# Mutating a nanobody against an archaeal YtxH domain-containing protein

Target sequence: MSEDPFEEIIIQVINGAVSTIPAYLEDINENKDTLKVENPREFVYGIVMGMALGMGGAILSAQKEAPTPEDQMKIRDIVYKHIPEIRERIFN

Starting nanobody, numbered sequentially along the chain: EVQLVESGGGLVQPGRSLTLSCAASGFSVDDYLTGWYRQAPGKQRELVAAIIAFATLYADSVKGRFTISRDNAKNSIYLQMNSLRPEDTALYYCAAINYFTVKKYWGQGTQVTVSS

The two are predicted to dock like this:
């Protein structure tokens, strides 16, 4: 039985977002006075979460003209299921 | 102003190839989900392929035959269509979806006709 194709796409987005973390950390360091980030790794965690949820919503809208609240909850559930992995890759 | 302009459609024989192009303006193709839809007469518009930051997706009917790509320098997306079949005949639309608002933007379409 193949995996849920929608979840597989969201996982690809998560992995891609995580791969950009070094660039974000460098940008935070170079722009300290403007960005005023107190905790850089929590900040990039927020960026990854925002990218995953936002891109998930766009993918859903691309595939379905009238997404339901249940569809939107599915995106959240998939992304939240991967929080431990995301945090491990950012903090460890 | 968001604009999408498709080109590259035409009449081709079954088994041949065609490349569609879509030039975008008013936004960066990096910042949107971009892709191709198609609509055959009497049918609903369907997603063919999309590219979003770190992933691509394809309709099952085109997997292995069609490839979507992006050229950030030209702010354009492309659809390489190989092994074309009569059932691929449709009006092909370039589309973009904003990550935050999920608002959809459409081009005017380019006709692809696959016929002997």
């Amino acid at each position: 039985m193949s995996e849920d194709p929608f979840e597989e796409i969201i996982i690809q987005v998560i992995n891609g977002a995580v791969s950009t973390i070094p660039a974000y950390l460098e940008d935070i360091n170079e722009n300290k006075d403007t960005l005023k980030v107190e905790n850089p790794r929590e900040f990039v965690y927020g960026i990854v979460m925002g990218m995953a949820l936002g891109m998930g919503g766009a993918i859903l809208s691309a595939q379905k003209e009238a997404p339901t609240p249940e569809d939107q909850m599915k995106i959240r559930d998939i992304v939240y299921k991967h929080i431990p992995e995301i945090r491990e890759r950012i903090f460890n | 102003e968001v604009q999408l302009v498709e080109s590259g459609g035409g009449l081709v024989q079954p088994g041949r190839s065609l490349t569609l192009s879509c030039a975008a303006s008013g936004f960066s193709v990096d910042d949107y989900l971009t892709g191709w839809y198609r609509q055959a007469p009497g049918k609903q518009r369907e997603l063919v392929a999309a590219i979003i930051a770190f992933a691509t997706l394809y309709a099952d009917s085109v997997k292995g035959r069609f490839t979507i790509s992006r050229d950030n320098a030209k702010n354009s997306i492309y659809l390489q269509m190989n092994s074309l079949r009569p059932e691929d005949t449709a009006l092909y639309y370039c589309a973009a979806i904003n990550y935050f608002t999920v608002k959809k933007y459409w081009g005017q379409g380019t006709q692809v006709t696959v016929s002997s």

All structures and binding outcomes here are computed predictions rather than measurements.

## Design 1: Phe52 and Tyr55

Would phenylalanine in place of the nanobody's Ile52, with tyrosine in place of Ala55, leave binding unaffected?

Prediction: No, binding drops sharply. In the starting design, these CDR2 residues touch the target's helices, Ile52 at Met55 and Ile59, and Ala55 at Gln12. The mutant has no reliable placement, perhaps because the rings need more room.

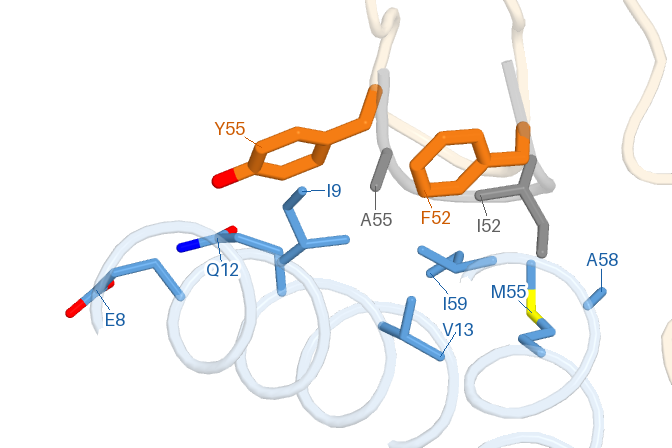
Phenylalanine and tyrosine in place of Ile52 and Ala55 near target Gln12, Met55 and Ile59, with old side chains gray, new ones orange and target residues blue. The close-ups each come from a single predicted structure, whose polar contacts are dashed; the text follows the consensus of the predictions, so the two can differ.

## Design 2: Phe57

What does phenylalanine in place of Leu57 do to binding?

Prediction: It impairs binding. This CDR2 leucine rests against target Ile9 and Ile59. Phenylalanine is also hydrophobic, yet yields no convincing complex, suggesting that shape matters here.

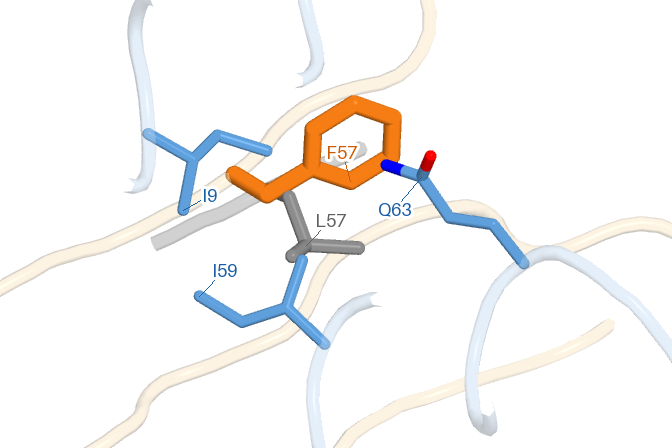
Phenylalanine in place of Leu57, beside target Ile9, Ile59 and Gln63.

## Design 3: Gly53 and Leu97

Would glycine in place of Ala53 and leucine in place of Ile97 be worth keeping?

Prediction: No, binding declines steeply. Ala53 originally meets target Met55, while Ile97 in CDR3 covers target Ala58, Ser61 and Ala62. Glycine may loosen its loop and leucine may fit poorly, but the mutant's position is too uncertain to tell.

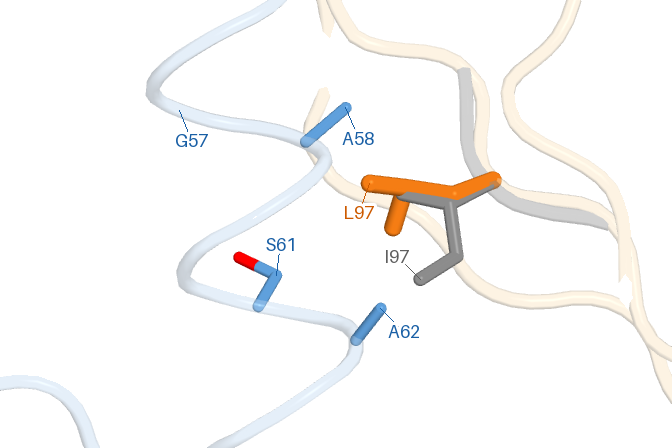
Leucine in place of Ile97, overlaid on the earlier pose near target Ala58, Ser61 and Ala62.

## Design 4: Glu57

Is the variant with glutamate in place of Leu57 worse at binding than the starting design?

Prediction: Yes, worse. No dependable binding mode emerges. Target Ile9 and Ile59 suit leucine's hydrocarbon side chain and probably offer nothing to offset burying a charge. The starting design remains the current lead.

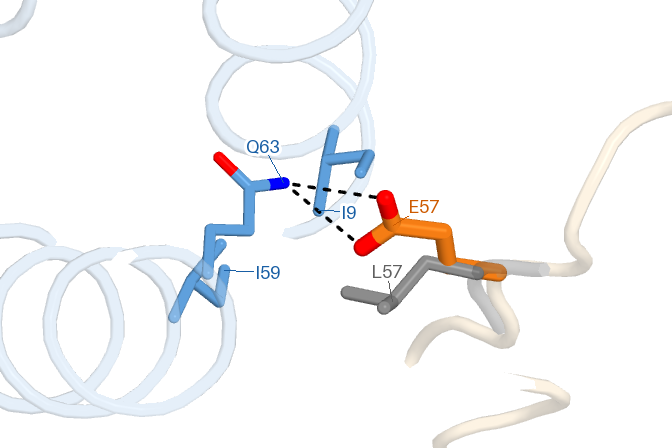
Glutamate in place of Leu57, beside target Ile9, Ile59 and Gln63.

## Design 5: His102

Does histidine in place of Val102 make a worse binder than the current lead?

Prediction: No, a better one. This CDR3 valine only grazes target Gly57, Ala58 and Ser61. Histidine settles against Gly57 and Ala58 and hydrogen-bonds to the target backbone at Gly54 and Ala58. Such small residues leave the backbone accessible, which plausibly suits a polar ring. This design becomes the current lead.

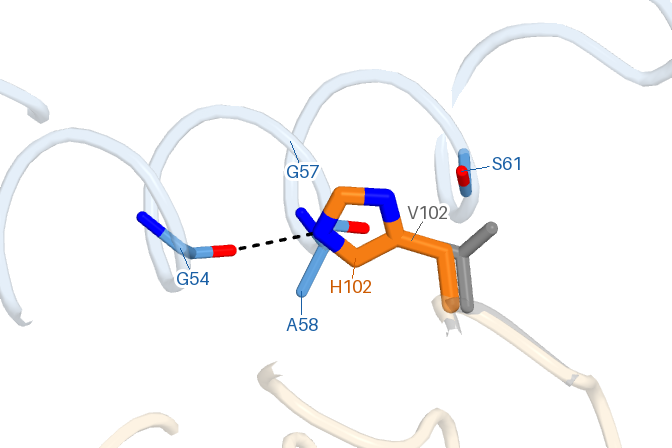
Histidine in place of Val102, beside target Gly54, Gly57, Ala58 and Ser61.

## Design 6: Val53, Trp55, Phe97 and Trp98

Is it deleterious to put valine in place of Ala53, tryptophan in place of both Ala55 and Asn98, and phenylalanine in place of Ile97?

Prediction: Yes, binding weakens. The nanobody shifts, and its residue 55 leaves target Gln12 for the patch around Gly16 and Ala17. Val53 gains firmer contact with target Met55, but Phe97 keeps only Ala62, and Trp98 makes no lasting contact. Framework Tyr37 switches its hydrogen bond from the backbone of target Ala62 to that of Ile59. The combined bulk may force this rearrangement.

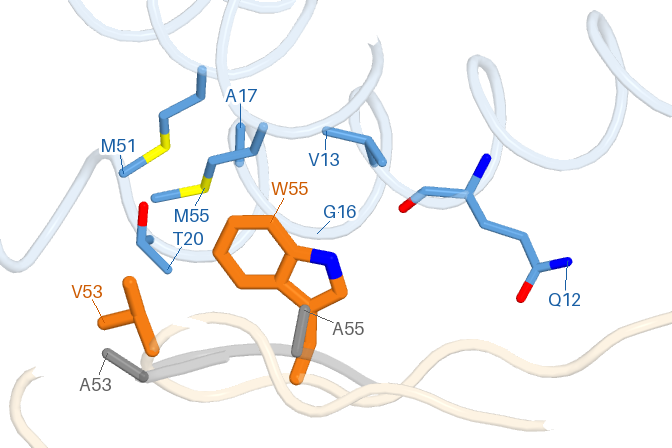
Tryptophan and valine in place of Ala55 and Ala53 near target Gly16, Ala17 and Met55, with the old binder overlaid on the new pose.

## Design 7: Tyr33, Thr54, Asn97 and Leu99

Is binding unaffected by tyrosine in place of Leu33, threonine in place of Phe54, asparagine in place of Ile97 and leucine in place of Tyr99?

Prediction: No, it falls greatly. All four original residues touch the target: Leu33 and Ile97 around Ala58 and Ala62, Tyr99 at Met55, and Phe54 across Val13, Gly16, Ala17, Met51 and Met55. No credible complex results, probably reflecting disrupted hydrophobic packing, though no single mutation can be blamed.

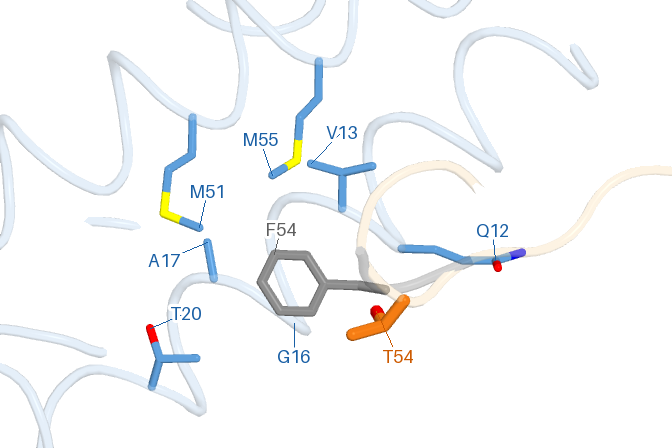
Threonine in place of Phe54, overlaid on the earlier pose near target Val13, Ala17, Met51 and Met55.

## Design 8: Pro53

How does proline in place of Ala53 affect binding?

Prediction: It enhances binding. In the current lead, alanine only brushes target Met55, whereas proline's ring sits against it. Proline also restricts the backbone and may steady CDR2. The mutation is carried forward.

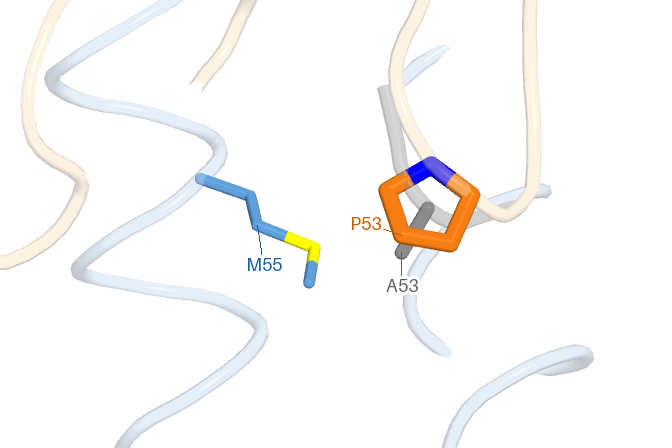
Proline in place of Ala53, beside target Met55.

## Design 9: Ile33 and Lys99

Are isoleucine in place of Leu33 and lysine in place of Tyr99 worth adopting?

Prediction: No, binding declines sharply. Leu33 in CDR1 spans target Ala58, Ile59 and Ala62, but isoleucine reaches only Ala58. Lys99 keeps target Met55 and loses Ala58. Framework Tyr37 and Leu47 also stop packing against target Ala62. These losses apparently outweigh a new hydrogen bond from His102 to target Ser61.

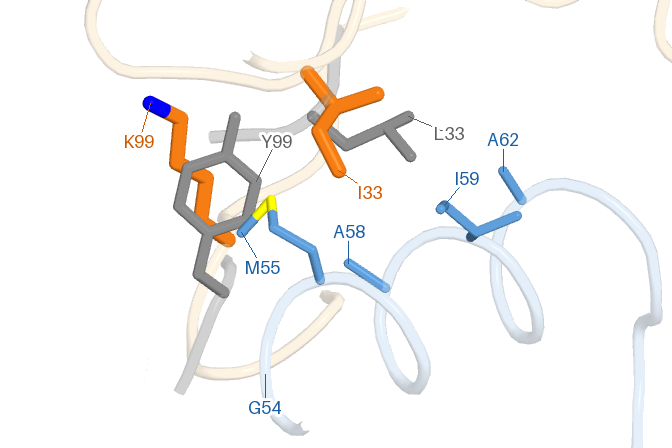
Isoleucine and lysine in place of Leu33 and Tyr99, near target Met55, Ala58, Ile59 and Ala62.

## Design 10: Trp54 and Phe99

With tryptophan in place of Phe54 and phenylalanine in place of Tyr99, is binding worse than in the current lead?

Prediction: No, it's better. Both positions keep their target partners: Val13, Gly16, Ala17, Thr20, Met51 and Met55 for residue 54, and Met55 and Ala58 for residue 99. The larger indole may fill its patch more fully, or dropping tyrosine's hydroxyl may suit the nonpolar surroundings. Both mutations are kept.

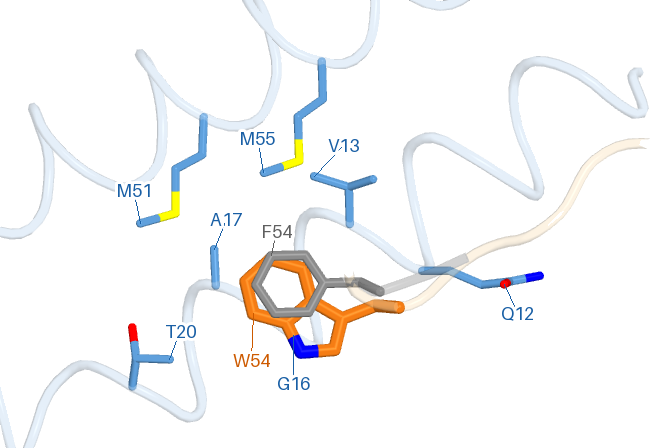
Tryptophan in place of Phe54, near target Val13, Gly16, Ala17, Thr20, Met51 and Met55.

## Design 11: Asn28, Leu34, Val52 and Ala100

Does binding worsen with asparagine in place of Ser28, leucine in place of Thr34, valine in place of Ile52 and alanine in place of Phe100?

Prediction: No, it improves. Positions 28, 34 and 100 have no persistent target contact before or after. The shorter Val52 keeps target Ile59 but gives up Met55, while Phe99 gains target Gly54. These contacts do not clearly explain the gain. All four mutations join the current lead.

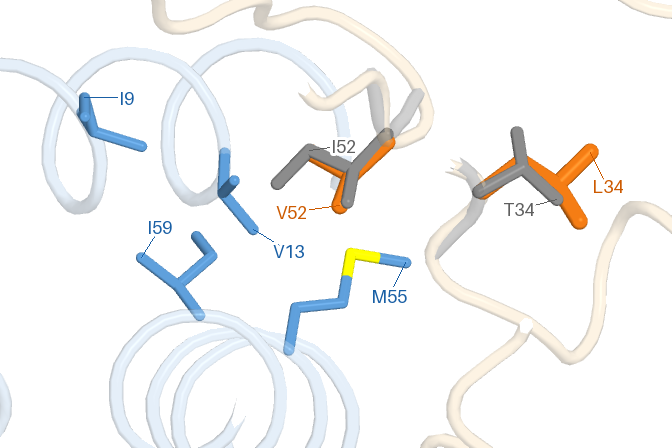
Valine and leucine in place of Ile52 and Thr34, with target Ile9, Val13, Met55 and Ile59.

## Design 12: Ile33, Tyr54, Thr55 and Ala104

Is it harmful to put isoleucine in place of Leu33, tyrosine in place of Trp54, threonine in place of Ala55 and alanine in place of Lys104?

Prediction: Yes, severely. The nanobody repositions, with residue 55 moving from target Gln12 to Gly16. Tyr54 retains only Thr20 and Met51 of tryptophan's broad patch, and Ile33 holds only target Ile59. Lys104's hydrogen bond to the backbone of target Ser61 disappears. New hydrogen bonds from the framework do not appear to compensate.

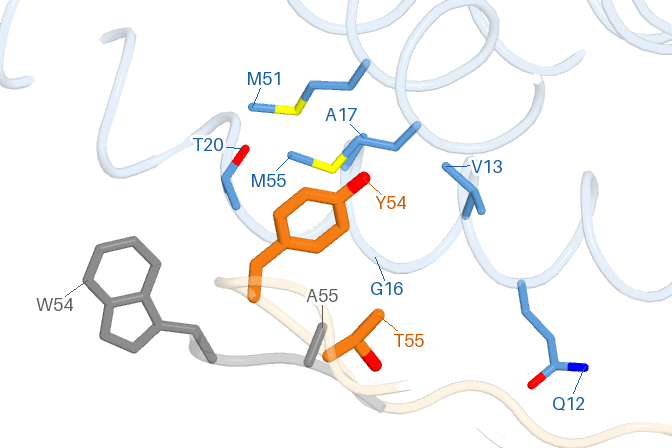
Tyrosine and threonine in place of Trp54 and Ala55 near target Gly16, Thr20 and Met51, with the old binder overlaid on the new pose.

## Design 13: Tyr53, Ser55, Asp98 and Ser99

Would tyrosine in place of Pro53, serine in place of both Ala55 and Phe99, and aspartate in place of Asn98 leave binding unchanged?

Prediction: No, it drops steeply. Ser99 loses the ring's contacts with target Gly54 and Ala58, Ser55 only skims Gln12 and Val13, and Asp98 has no stable target partner. Tyr53 adds target Met51, but neighboring Trp54 loses target Met55. Thinner nonpolar packing is a plausible cause.

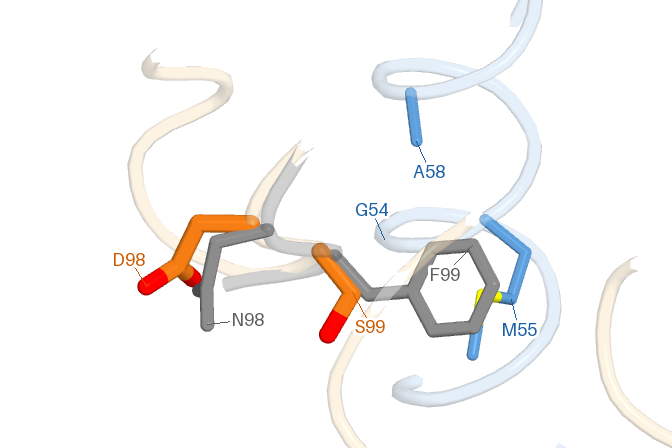
Serine and aspartate in place of Phe99 and Asn98, near target Gly54, Met55 and Ala58.

## Design 14: Tyr99, Val100, Asn101 and Tyr102

What happens with tyrosine in place of both Phe99 and His102, valine in place of Ala100 and asparagine in place of Thr101?

Prediction: Binding stays about the same. Tyr99 preserves phenylalanine's contacts, and residues 100 and 101 stay off the interface. Tyr102 lacks histidine's hydrogen bonds but still lies against target Gly57 and Ala58, hinting that ring packing may matter more than those bonds. The current lead stands.

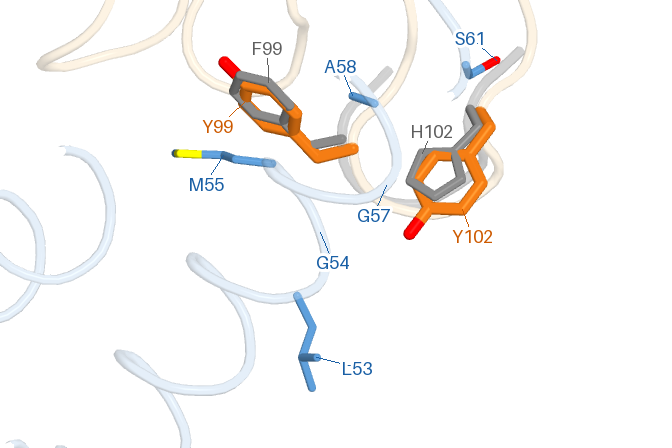
Tyrosines in place of His102 and Phe99, near target Gly54, Met55, Gly57 and Ala58.

## Design 15: Met29

Would methionine in place of Val29 be worth keeping?

Prediction: Not especially; binding barely changes. Neither side chain at this CDR1 position consistently reaches the target, which probably explains the indifference. Valine stays.

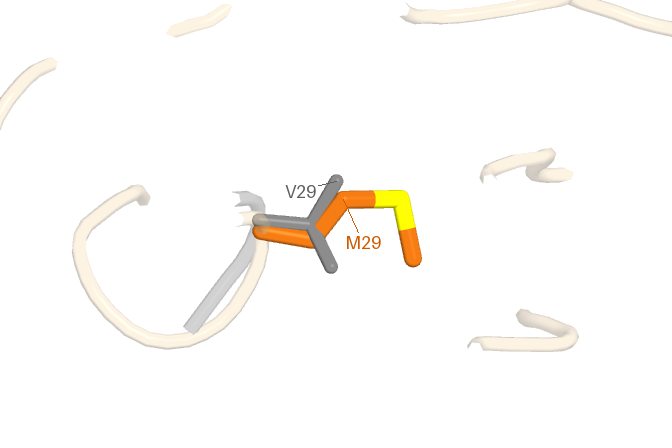
Methionine in place of Val29, with no target residue close enough to show.

## Design 16: Ile33 and Thr99

Is the variant with isoleucine in place of Leu33 and threonine in place of Phe99 worse than the current lead?

Prediction: Yes, far worse. Ile33 trades target Ala62 for Met55, and Thr99 loses target Gly54. The nanobody's Tyr37 and Leu47 lose their packing against target Ala62, and Trp54 loses target Met55. This echoes design 9, which also pairs Ile33 with removal of the ring at 99, so the two effects cannot be separated.

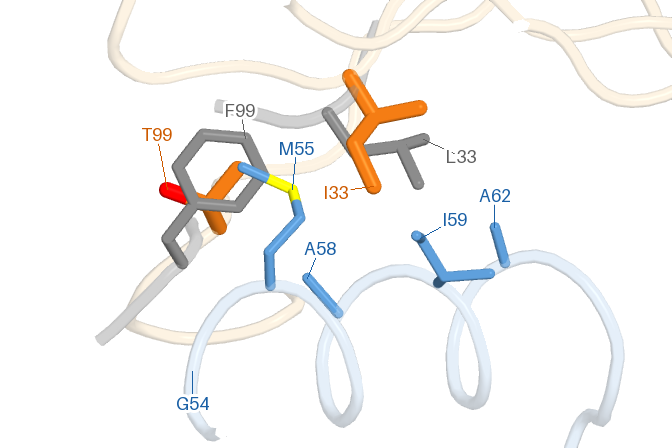
Isoleucine and threonine in place of Leu33 and Phe99, near target Gly54, Met55, Ala58 and Ala62.

## The final design

Design 11 is the best overall, with far better predicted binding than the start and a confidently modelled interface. It carries Asn28, Leu34, Val52, Pro53, Trp54, Phe99, Ala100 and His102.

Final sequence: EVQLVESGGGLVQPGRSLTLSCAASGFNVDDYLLGWYRQAPGKQRELVAAIVPWATLYADSVKGRFTISRDNAKNSIYLQMNSLRPEDTALYYCAAINFATHKKYWGQGTQVTVSS

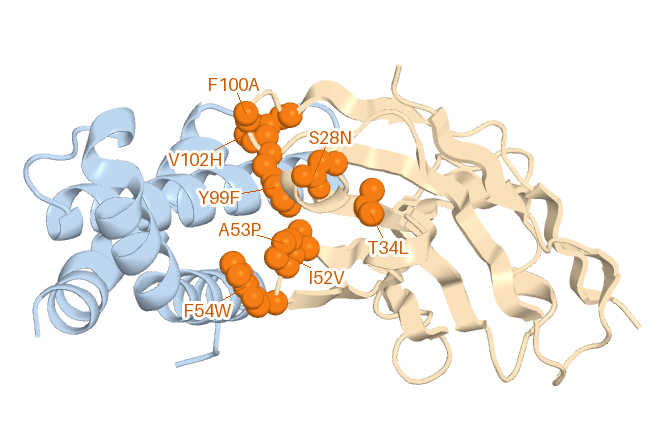
The final complex, with the target pale blue, the nanobody pale orange and mutated side chains as orange spheres.

## What this target wants from a binder

The predictions favor closely fitted, mostly nonpolar side chains against the target's helices. In CDR2, that means a large aromatic at 54 spanning the patch from target Val13 to Met55, proline at 53 against target Met55, and leucine at 57 against target Ile9 and Ile59. In CDR3, they favor phenylalanine or tyrosine at 99 and a ring at 102 beside target Gly57 and Ala58, where histidine also bonds to the backbone.

The best designs retain Leu33, Tyr37, Leu47 and Ile97 around target Ala62, with hydrogen bonds from Tyr37 and Lys104 to the target backbone.

The predictions argue against phenylalanine or glutamate at 57. They also disfavor bulky rings at 52 and 55, replacing Leu33 or Ile97, and removing the aromatics at 54 or 99, although those warnings rest on mutations made in combination.